Editing an antibody against ARHGAP19

The target is chicken Rho GTPase-activating protein 19 (ARHGAP19): MSLKRKEKGVVFGSPLTEEGIAQVSQLIEYLHKNLRAEGLFRVPGNSIRQQILKDALNSGTDIDLDSGEFHSNDVATLLKMFLGELPEPLLTHKHFHAHLKIADLTLFDEKGNKTSTPDKERQIEALQLLFLILPAPNRSLLKLLLDLLYQTAKKQDKNKMSAHNLALMFAPHILWPRNVTANDLQENITKLNNGVTFMIKHSQKLF

The starting antibody Fv, with heavy (H:) and light (L:) chains each numbered sequentially, is: VH: EVQLVQSGAEVKKPGESLKISCKGSGYSFTSYWIEWVRQMPGKGLEWMGEIWPDDSDTKYEKNFKGQVTISADKSISTAYLQWSSLKASDTAMYYCARQEWGYYFDYWGQGTLVTVSS VL: EIVLTQSPGTLSLSPGERATLSCRSSQSLVYSEGNTYLHWYQQKPGQAPRLLIYEVSFVFSGIPDRFSGSGSGTDFTLTISRLEPEDFAVYYCMQGTHYPLTFGGGTKVEIK

Here is the predicted structure of the unmutated complex.
Amino acid sequence: MSLKRKEKGVVFGSPLTEEGIAQVSQLIEYLHKNLRAEGLFRVPGNSIRQQILKDALNSGTDIDLDSGEFHSNDVATLLKMFLGELPEPLLTHKHFHAHLKIADLTLFDEKGNKTSTPDKERQIEALQLLFLILPAPNRSLLKLLLDLLYQTAKKQDKNKMSAHNLALMFAPHILWPRNVTANDLQENITKLNNGVTFMIKHSQKLF
Amino acid sequence: EVQLVQSGAEVKKPGESLKISCKGSGYSFTSYWIEWVRQMPGKGLEWMGEIWPDDSDTKYEKNFKGQVTISADKSISTAYLQWSSLKASDTAMYYCARQEWGYYFDYWGQGTLVTVSS
Amino acid sequence: EIVLTQSPGTLSLSPGERATLSCRSSQSLVYSEGNTYLHWYQQKPGQAPRLLIYEVSFVFSGIPDRFSGSGSGTDFTLTISRLEPEDFAVYYCMQGTHYPLTFGGGTKVEIK
Repeated sequence: MSLKRKEKGVVFGSPLTEEGIAQVSQLIEYLHKNLRAEGLFRVPGNSIRQQILKDALNSGTDIDLDSGEFHSNDVATLLKMFLGELPEPLLTHKHFHAHLKIADLTLFDEKGNKTSTPDKERQIEALQLLFLILPAPNRSLLKLLLDLLYQTAKKQDKNKMSAHNLALMFAPHILWPRNVTANDLQENITKLNNGVTFMIKHSQKLF
Repeated sequence: EVQLVQSGAEVKKPGESLKISCKGSGYSFTSYWIEWVRQMPGKGLEWMGEIWPDDSDTKYEKNFKGQVTISADKSISTAYLQWSSLKASDTAMYYCARQEWGYYFDYWGQGTLVTVSS
Repeated sequence: EIVLTQSPGTLSLSPGERATLSCRSSQSLVYSEGNTYLHWYQQKPGQAPRLLIYEVSFVFSGIPDRFSGSGSGTDFTLTISRLEPEDFAVYYCMQGTHYPLTFGGGTKVEIK
């Protein structure tokens, strides 16, 4: 089956490939230069400019992100769209429940009560193992993504985006169950957000 | 493992310039804020400011702003604290430290003693 | 700016005794997400400070379990359950909730 005659580099809505990662890496590199934008990843971009960028990436058309034509919010929104439009979540359906269990590994207080504070050592070890068994393209993109979000959160005094806020924006785009019910999602959303918050905060130790 | 190694003790006269260093190893230097802390003889700890080594973004405590310069050279994993004209009141121990989540300093340099006397 | 007041200034105790050190903040140290960025450091003579406790009550890697922290809002406590000879040092609290970052004045724990 030949795809040479079709749109070069159709990346949105397609399984993750090396070409897709290369295209998305350009968005990530641009965003690394724009970490001081207030509300980055929370404030939506312009839908028209976003569609222009999406069409260009799908067709292989060369676009200069540094031209001043596009806003960092356009590129940030496009990154979230790419992740959410993958046929399978970046963290995979297979590991959805494992992520819930890992996020529930929390410390106990001096009275023996479970807290909301992550058990850092146990969660790091568990996530390291899960990340090692991800498909290679997924692991590569996840590293680039988490490095970006880590850097963004470290500049929260400028951009107003904490690791938790970033997790709220990204968790639904990188991890969802194969068969979603409204109750299952609602019951687990806090654990999913806490888990992604932890991944962002500790990304330097996960790879 | 993680280490912050500072330059050696300095003995200077008022009006001289000085640049002291803090070299990080065992971790990704460009991924952590580096802090500078002053301790005057017999006194407590004072936060002076911080730098993000990847882009040299800095923040200063108000009384140190304009009195010192914080800089970094990420190609050699080193942060600097610098005076253009030392005063006797600059006599102190100076520490660098690495900031972790929660704004705490998990690893510290060994300190650099600066003595300024006429 | 946030003032951290440590008491007592000096605590004279014998090895084996329990030490209780207080740190009081001029404002609440609870951050918008519920975290409390109050930390404790130990400094021995001629040495750099070292981290003991971060975020009120979490013991840093490699710190003996005789060190514990507690408190909330504006009032915080470092406890050493049984003093060892190497624990005689100066202890500083520090807050990271508000810029500028600030340290308490220190509590010296010395041999009685």

All structures and binding effects described here come from computation, not from experiment.

Does L:F58S bring a gain, a loss or no change? A predicted loss, so the start remains the incumbent, the best design so far. In CDR-L2, L:F58 rests against target T117 (target residues carry no prefix), whereas serine finds no lasting partner. It is probably too short to reach this target loop.

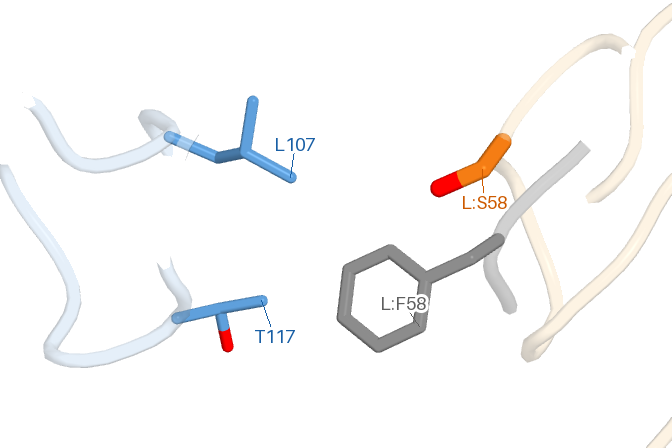
L:F58S near target L107 and T117, with the old side chain in gray, the new one in orange and target residues in blue. In every panel, a dashed line is a polar contact in that particular model; the text counts only contacts that most of the models share.

How does binding fare with H:Y32N? It is predicted to be severely impaired. H:Y32 in CDR-H1 only grazes Y150, yet with asparagine the antibody cannot be placed reliably on the target. So faint a contact does not explain the loss, though the ring may help support its own loop.

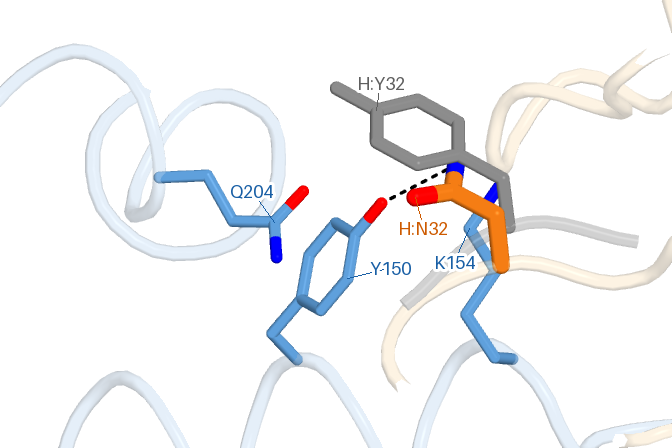
H:Y32N with target Y150, K154 and Q204.

In which direction does L:S32G shift affinity? Steeply downward, the prediction says. L:S32 in CDR-L1 has no persistent contact with the target, but the glycine design has no dependable binding pose. The contacts offer no reason; one possibility is that glycine makes the loop too flexible.

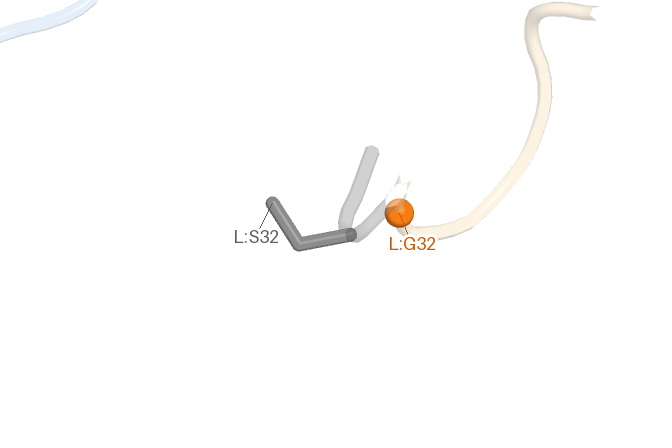
L:S32G, with no target residue near enough to draw.

Is binding up, down or flat after H:W52L? Down, as modelled. The CDR-H2 tryptophan lies against both K154 and K155 on a target helix, while leucine reaches only K155. The salt bridge from H:D57 to R36 also disappears. A broad ring probably covers the lysines' long hydrocarbon stems better than a small branched side chain does.

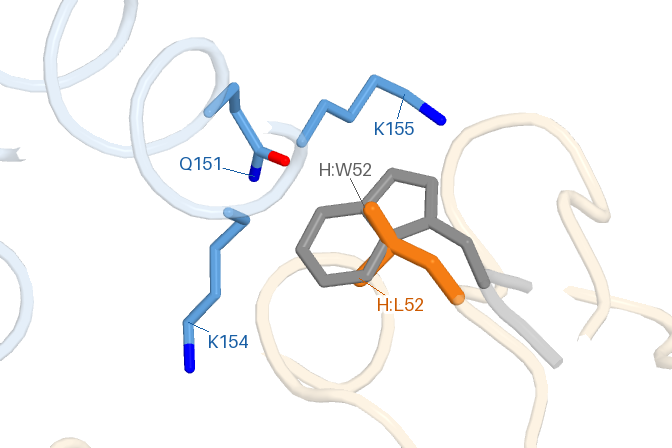
H:W52L with target Q151, K154 and K155.

Is the binder weaker or stronger with H:W52Y? It is predicted to be much stronger, and this design becomes the incumbent. Tyrosine keeps the contacts that tryptophan makes with K154 and K155, and also touches Q151 and hydrogen bonds to it. It seems to suit both parts of this patch, offering a ring to the lysine stems and a hydroxyl to the glutamine.

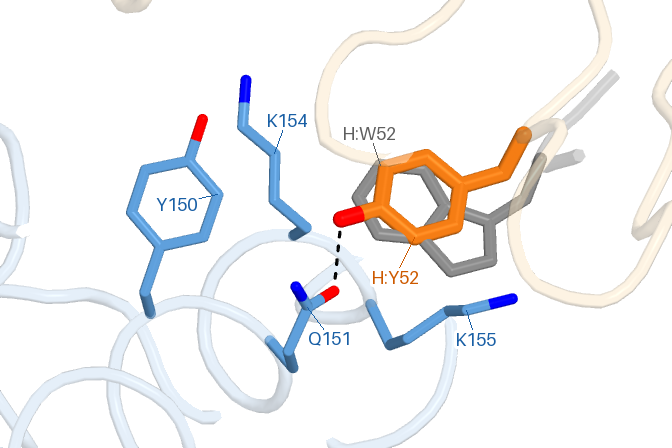
H:W52Y with target Y150, Q151, K154 and K155.

Can L:E33Y be regarded as beneficial? No, it is computed to be highly detrimental. The CDR-L1 glutamate hydrogen bonds to S162 and sits against H164, and with tyrosine the arrangement of the complex becomes uncertain. A bulky, neutral ring may be a poor substitute for a flexible carboxylate at this polar spot.

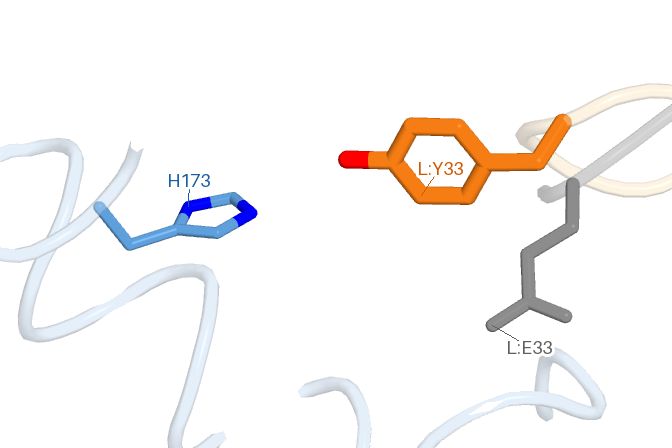
L:E33Y with target H173, the old binder superimposed on the new pose.

Gain, loss or no change from H:G102E? Essentially no change in predicted binding, so the incumbent stays. The CDR-H3 glycine has no regular partner on the target, while glutamate forms a salt bridge with K201. Other contacts come and go, including the loss of the hydrogen bond from H:S31 to Q204. A new charge pair does not guarantee a better design.

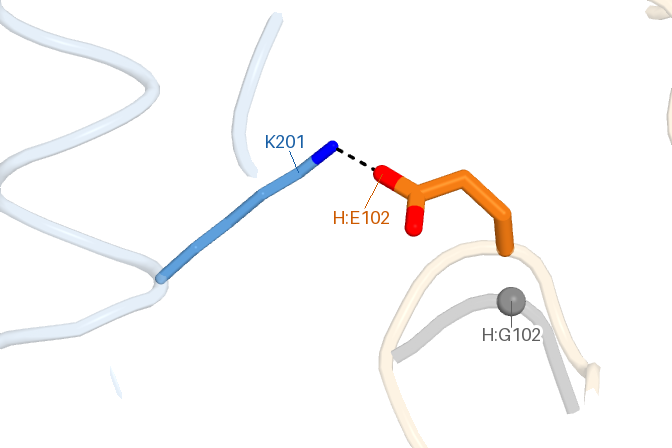
H:G102E with target K201.

What happens to binding with H:G102D? It is expected to improve, and the edit joins H:W52Y in the incumbent. Aspartate also forms the salt bridge with K201 that glycine cannot. H:E100 gains a backbone hydrogen bond to K154, although the contacts of L:E33 with S162 and L:F58 with T117 lapse. Since both acids reach K201, charge alone cannot be the reason. The shorter one may give up less freedom of movement on pairing, or settle the loop more favorably.

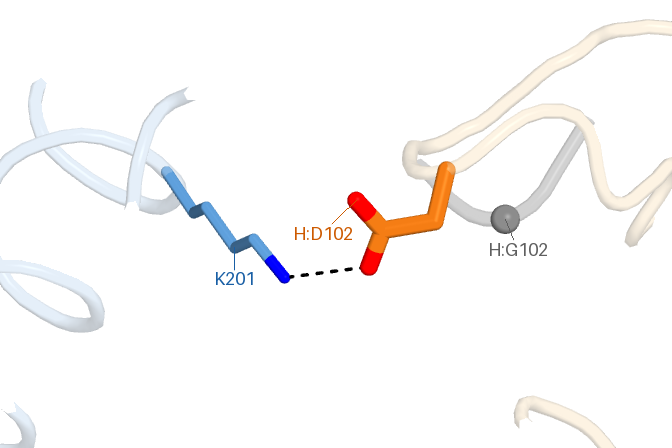
H:G102D with target K201.

Which way does H:S31W/L:F58D move affinity? Downward, by prediction. In CDR-H1, tryptophan keeps serine's backbone hydrogen bond to Y150 and spreads across D147, Y150, Q151 and Q204, but gives up the hydrogen bond to Q204. L:D58 trades phenylalanine's contact with P118 for one with L107 and a salt bridge to K114. These new contacts do not account for the decline, and neither edit can be blamed separately.

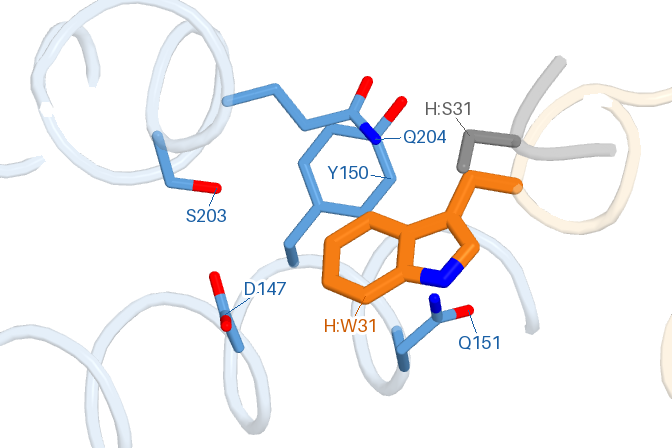
H:S31W with target D147, Y150, Q151, S203 and Q204.

Up, down or flat: where is binding after H:Y52E/L:S57W? Far down in the prediction, with no trustworthy placement of the antibody. In the incumbent, H:Y52 engages Q151, K154 and K155, while L:S57 in CDR-L2 only brushes S116. Losing the ring is a plausible cause, in line with the leucine design, but the added bulk of L:W57 could also be responsible.

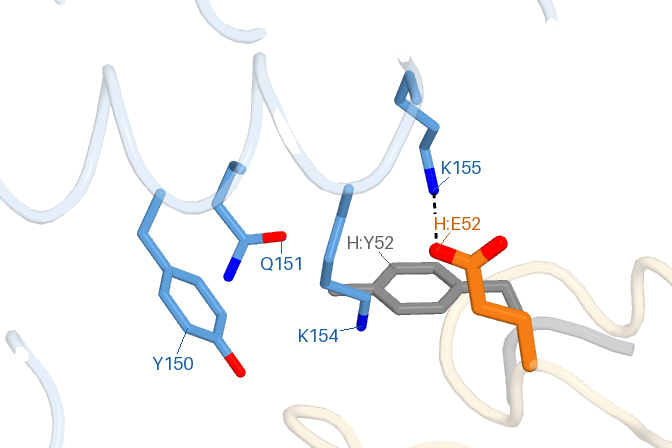
H:Y52E with target Y150, Q151, K154 and K155.

Does L:F58N make the binder weaker or stronger? Stronger, as computed, and the incumbent takes on this edit too. Phenylalanine by now leans on P118, whereas asparagine nestles against T117 and hydrogen bonds to it. Elsewhere, L:N35 gains a hydrogen bond to S162, and framework residue L:D65 meets E110 despite their like charges. The amide probably offers the threonine a polar partner with more reach than serine, though serine was tried on an earlier incumbent.

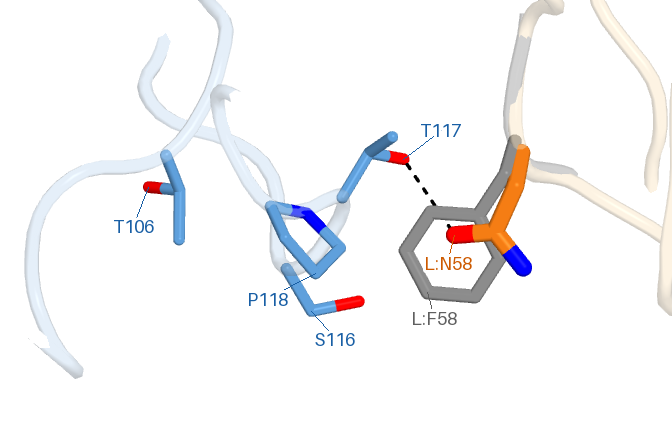
L:F58N with target T106, S116, T117 and P118.

Does H:D57E help the antibody engage the target? No, it is predicted to hurt. Both acids at this CDR-H2 position form salt bridges with R36, K155 and K158, and both lie near the like charge of D157, so their direct contacts do not explain the difference. The longer side chain may nudge the whole antibody, since L:Y31 no longer rests against Q156 and L:N35 loses its bond to S162.

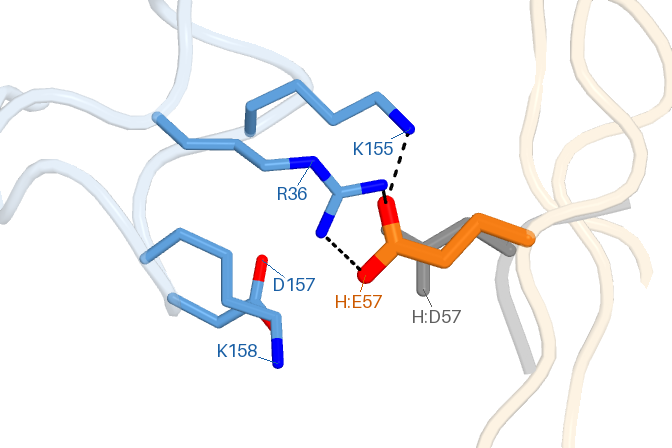
H:D57E with target R36, K155, D157 and K158.

Is L:V59S a gain, a loss or neither? Neither: modelled binding is about the same, and the incumbent keeps its valine. Both side chains merely skim L107 and T117 from CDR-L2, which suggests that this position is too peripheral for the swap to matter much.

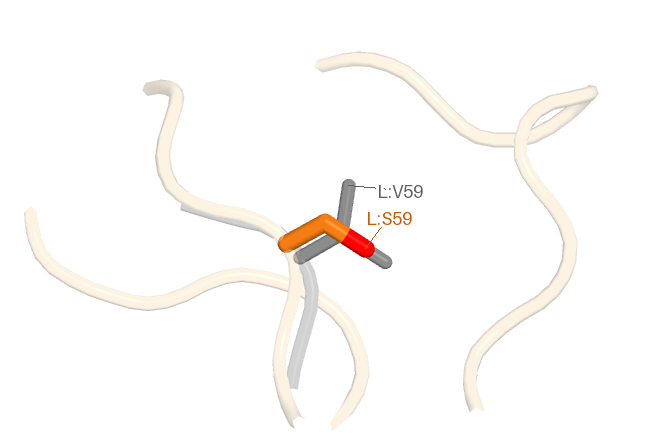
L:V59S, with no target residue close enough to appear.

How would you characterise binding after H:D57Q? As greatly impaired in the prediction. Aspartate's salt bridges to R36, K155 and K158 give way to hydrogen bonds with R36 and K155. Glutamine removes the like-charge pairing with D157, but that appears to be poor compensation for leaving this positive cluster without its central acid.

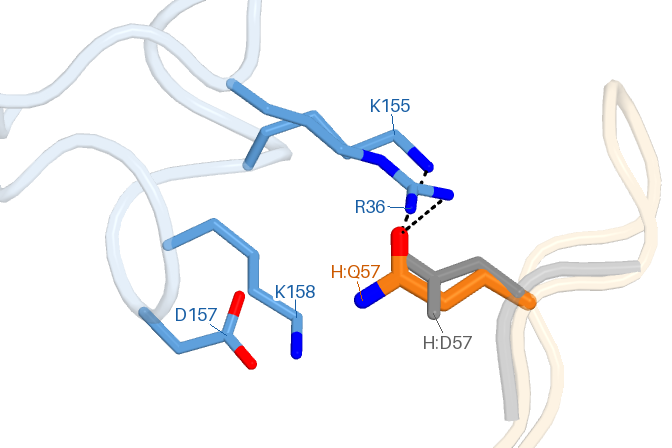
H:D57Q with target R36, K155, D157 and K158.

The best design overall carries H:W52Y/H:G102D/L:F58N. Its interface is modelled with confidence, and it is predicted to bind far better than the start.

Its sequence is: VH: EVQLVQSGAEVKKPGESLKISCKGSGYSFTSYWIEWVRQMPGKGLEWMGEIYPDDSDTKYEKNFKGQVTISADKSISTAYLQWSSLKASDTAMYYCARQEWDYYFDYWGQGTLVTVSS VL: EIVLTQSPGTLSLSPGERATLSCRSSQSLVYSEGNTYLHWYQQKPGQAPRLLIYEVSNVFSGIPDRFSGSGSGTDFTLTISRLEPEDFAVYYCMQGTHYPLTFGGGTKVEIK

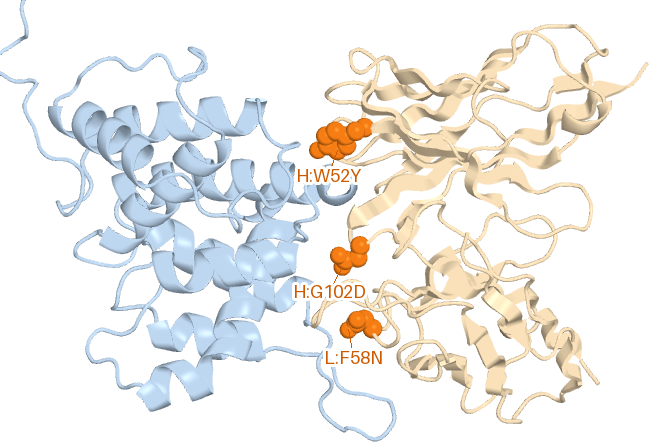
The whole final complex, with the target in pale blue, the binder in pale orange and side chains that differ from the start as orange spheres.

The predictions favor a binder that meets the lysine-rich stretch from Y150 to K158, together with K201, using aromatic rings and short acids. Tyrosine is the best residue tried at H:52, where it covers K154 and K155 and bonds to Q151. Aspartate is preferred to glutamate both at H:57, facing R36, K155 and K158, and at H:102, facing K201.

Several unedited residues complete this core, though their alternatives are untested. H:W101 lies against Y150, A153, K154 and K201, and H:W33 bonds to the backbone of K154. H:D55, H:K59 and H:E100 pair with K155, D157 and K120, respectively. On the light chain, the predictions favor asparagine at L:58 for T117, while CDR-L1 supplies hydrogen bonds to Q156, S162 and the backbone of K160.

The same predictions argue against neutralising or lengthening H:D57, removing the ring at H:52, shrinking L:58 to serine or putting tyrosine at L:33. They also favor keeping H:Y32 and L:S32, which make little or no contact with the target yet tolerate the substitutions tried very poorly.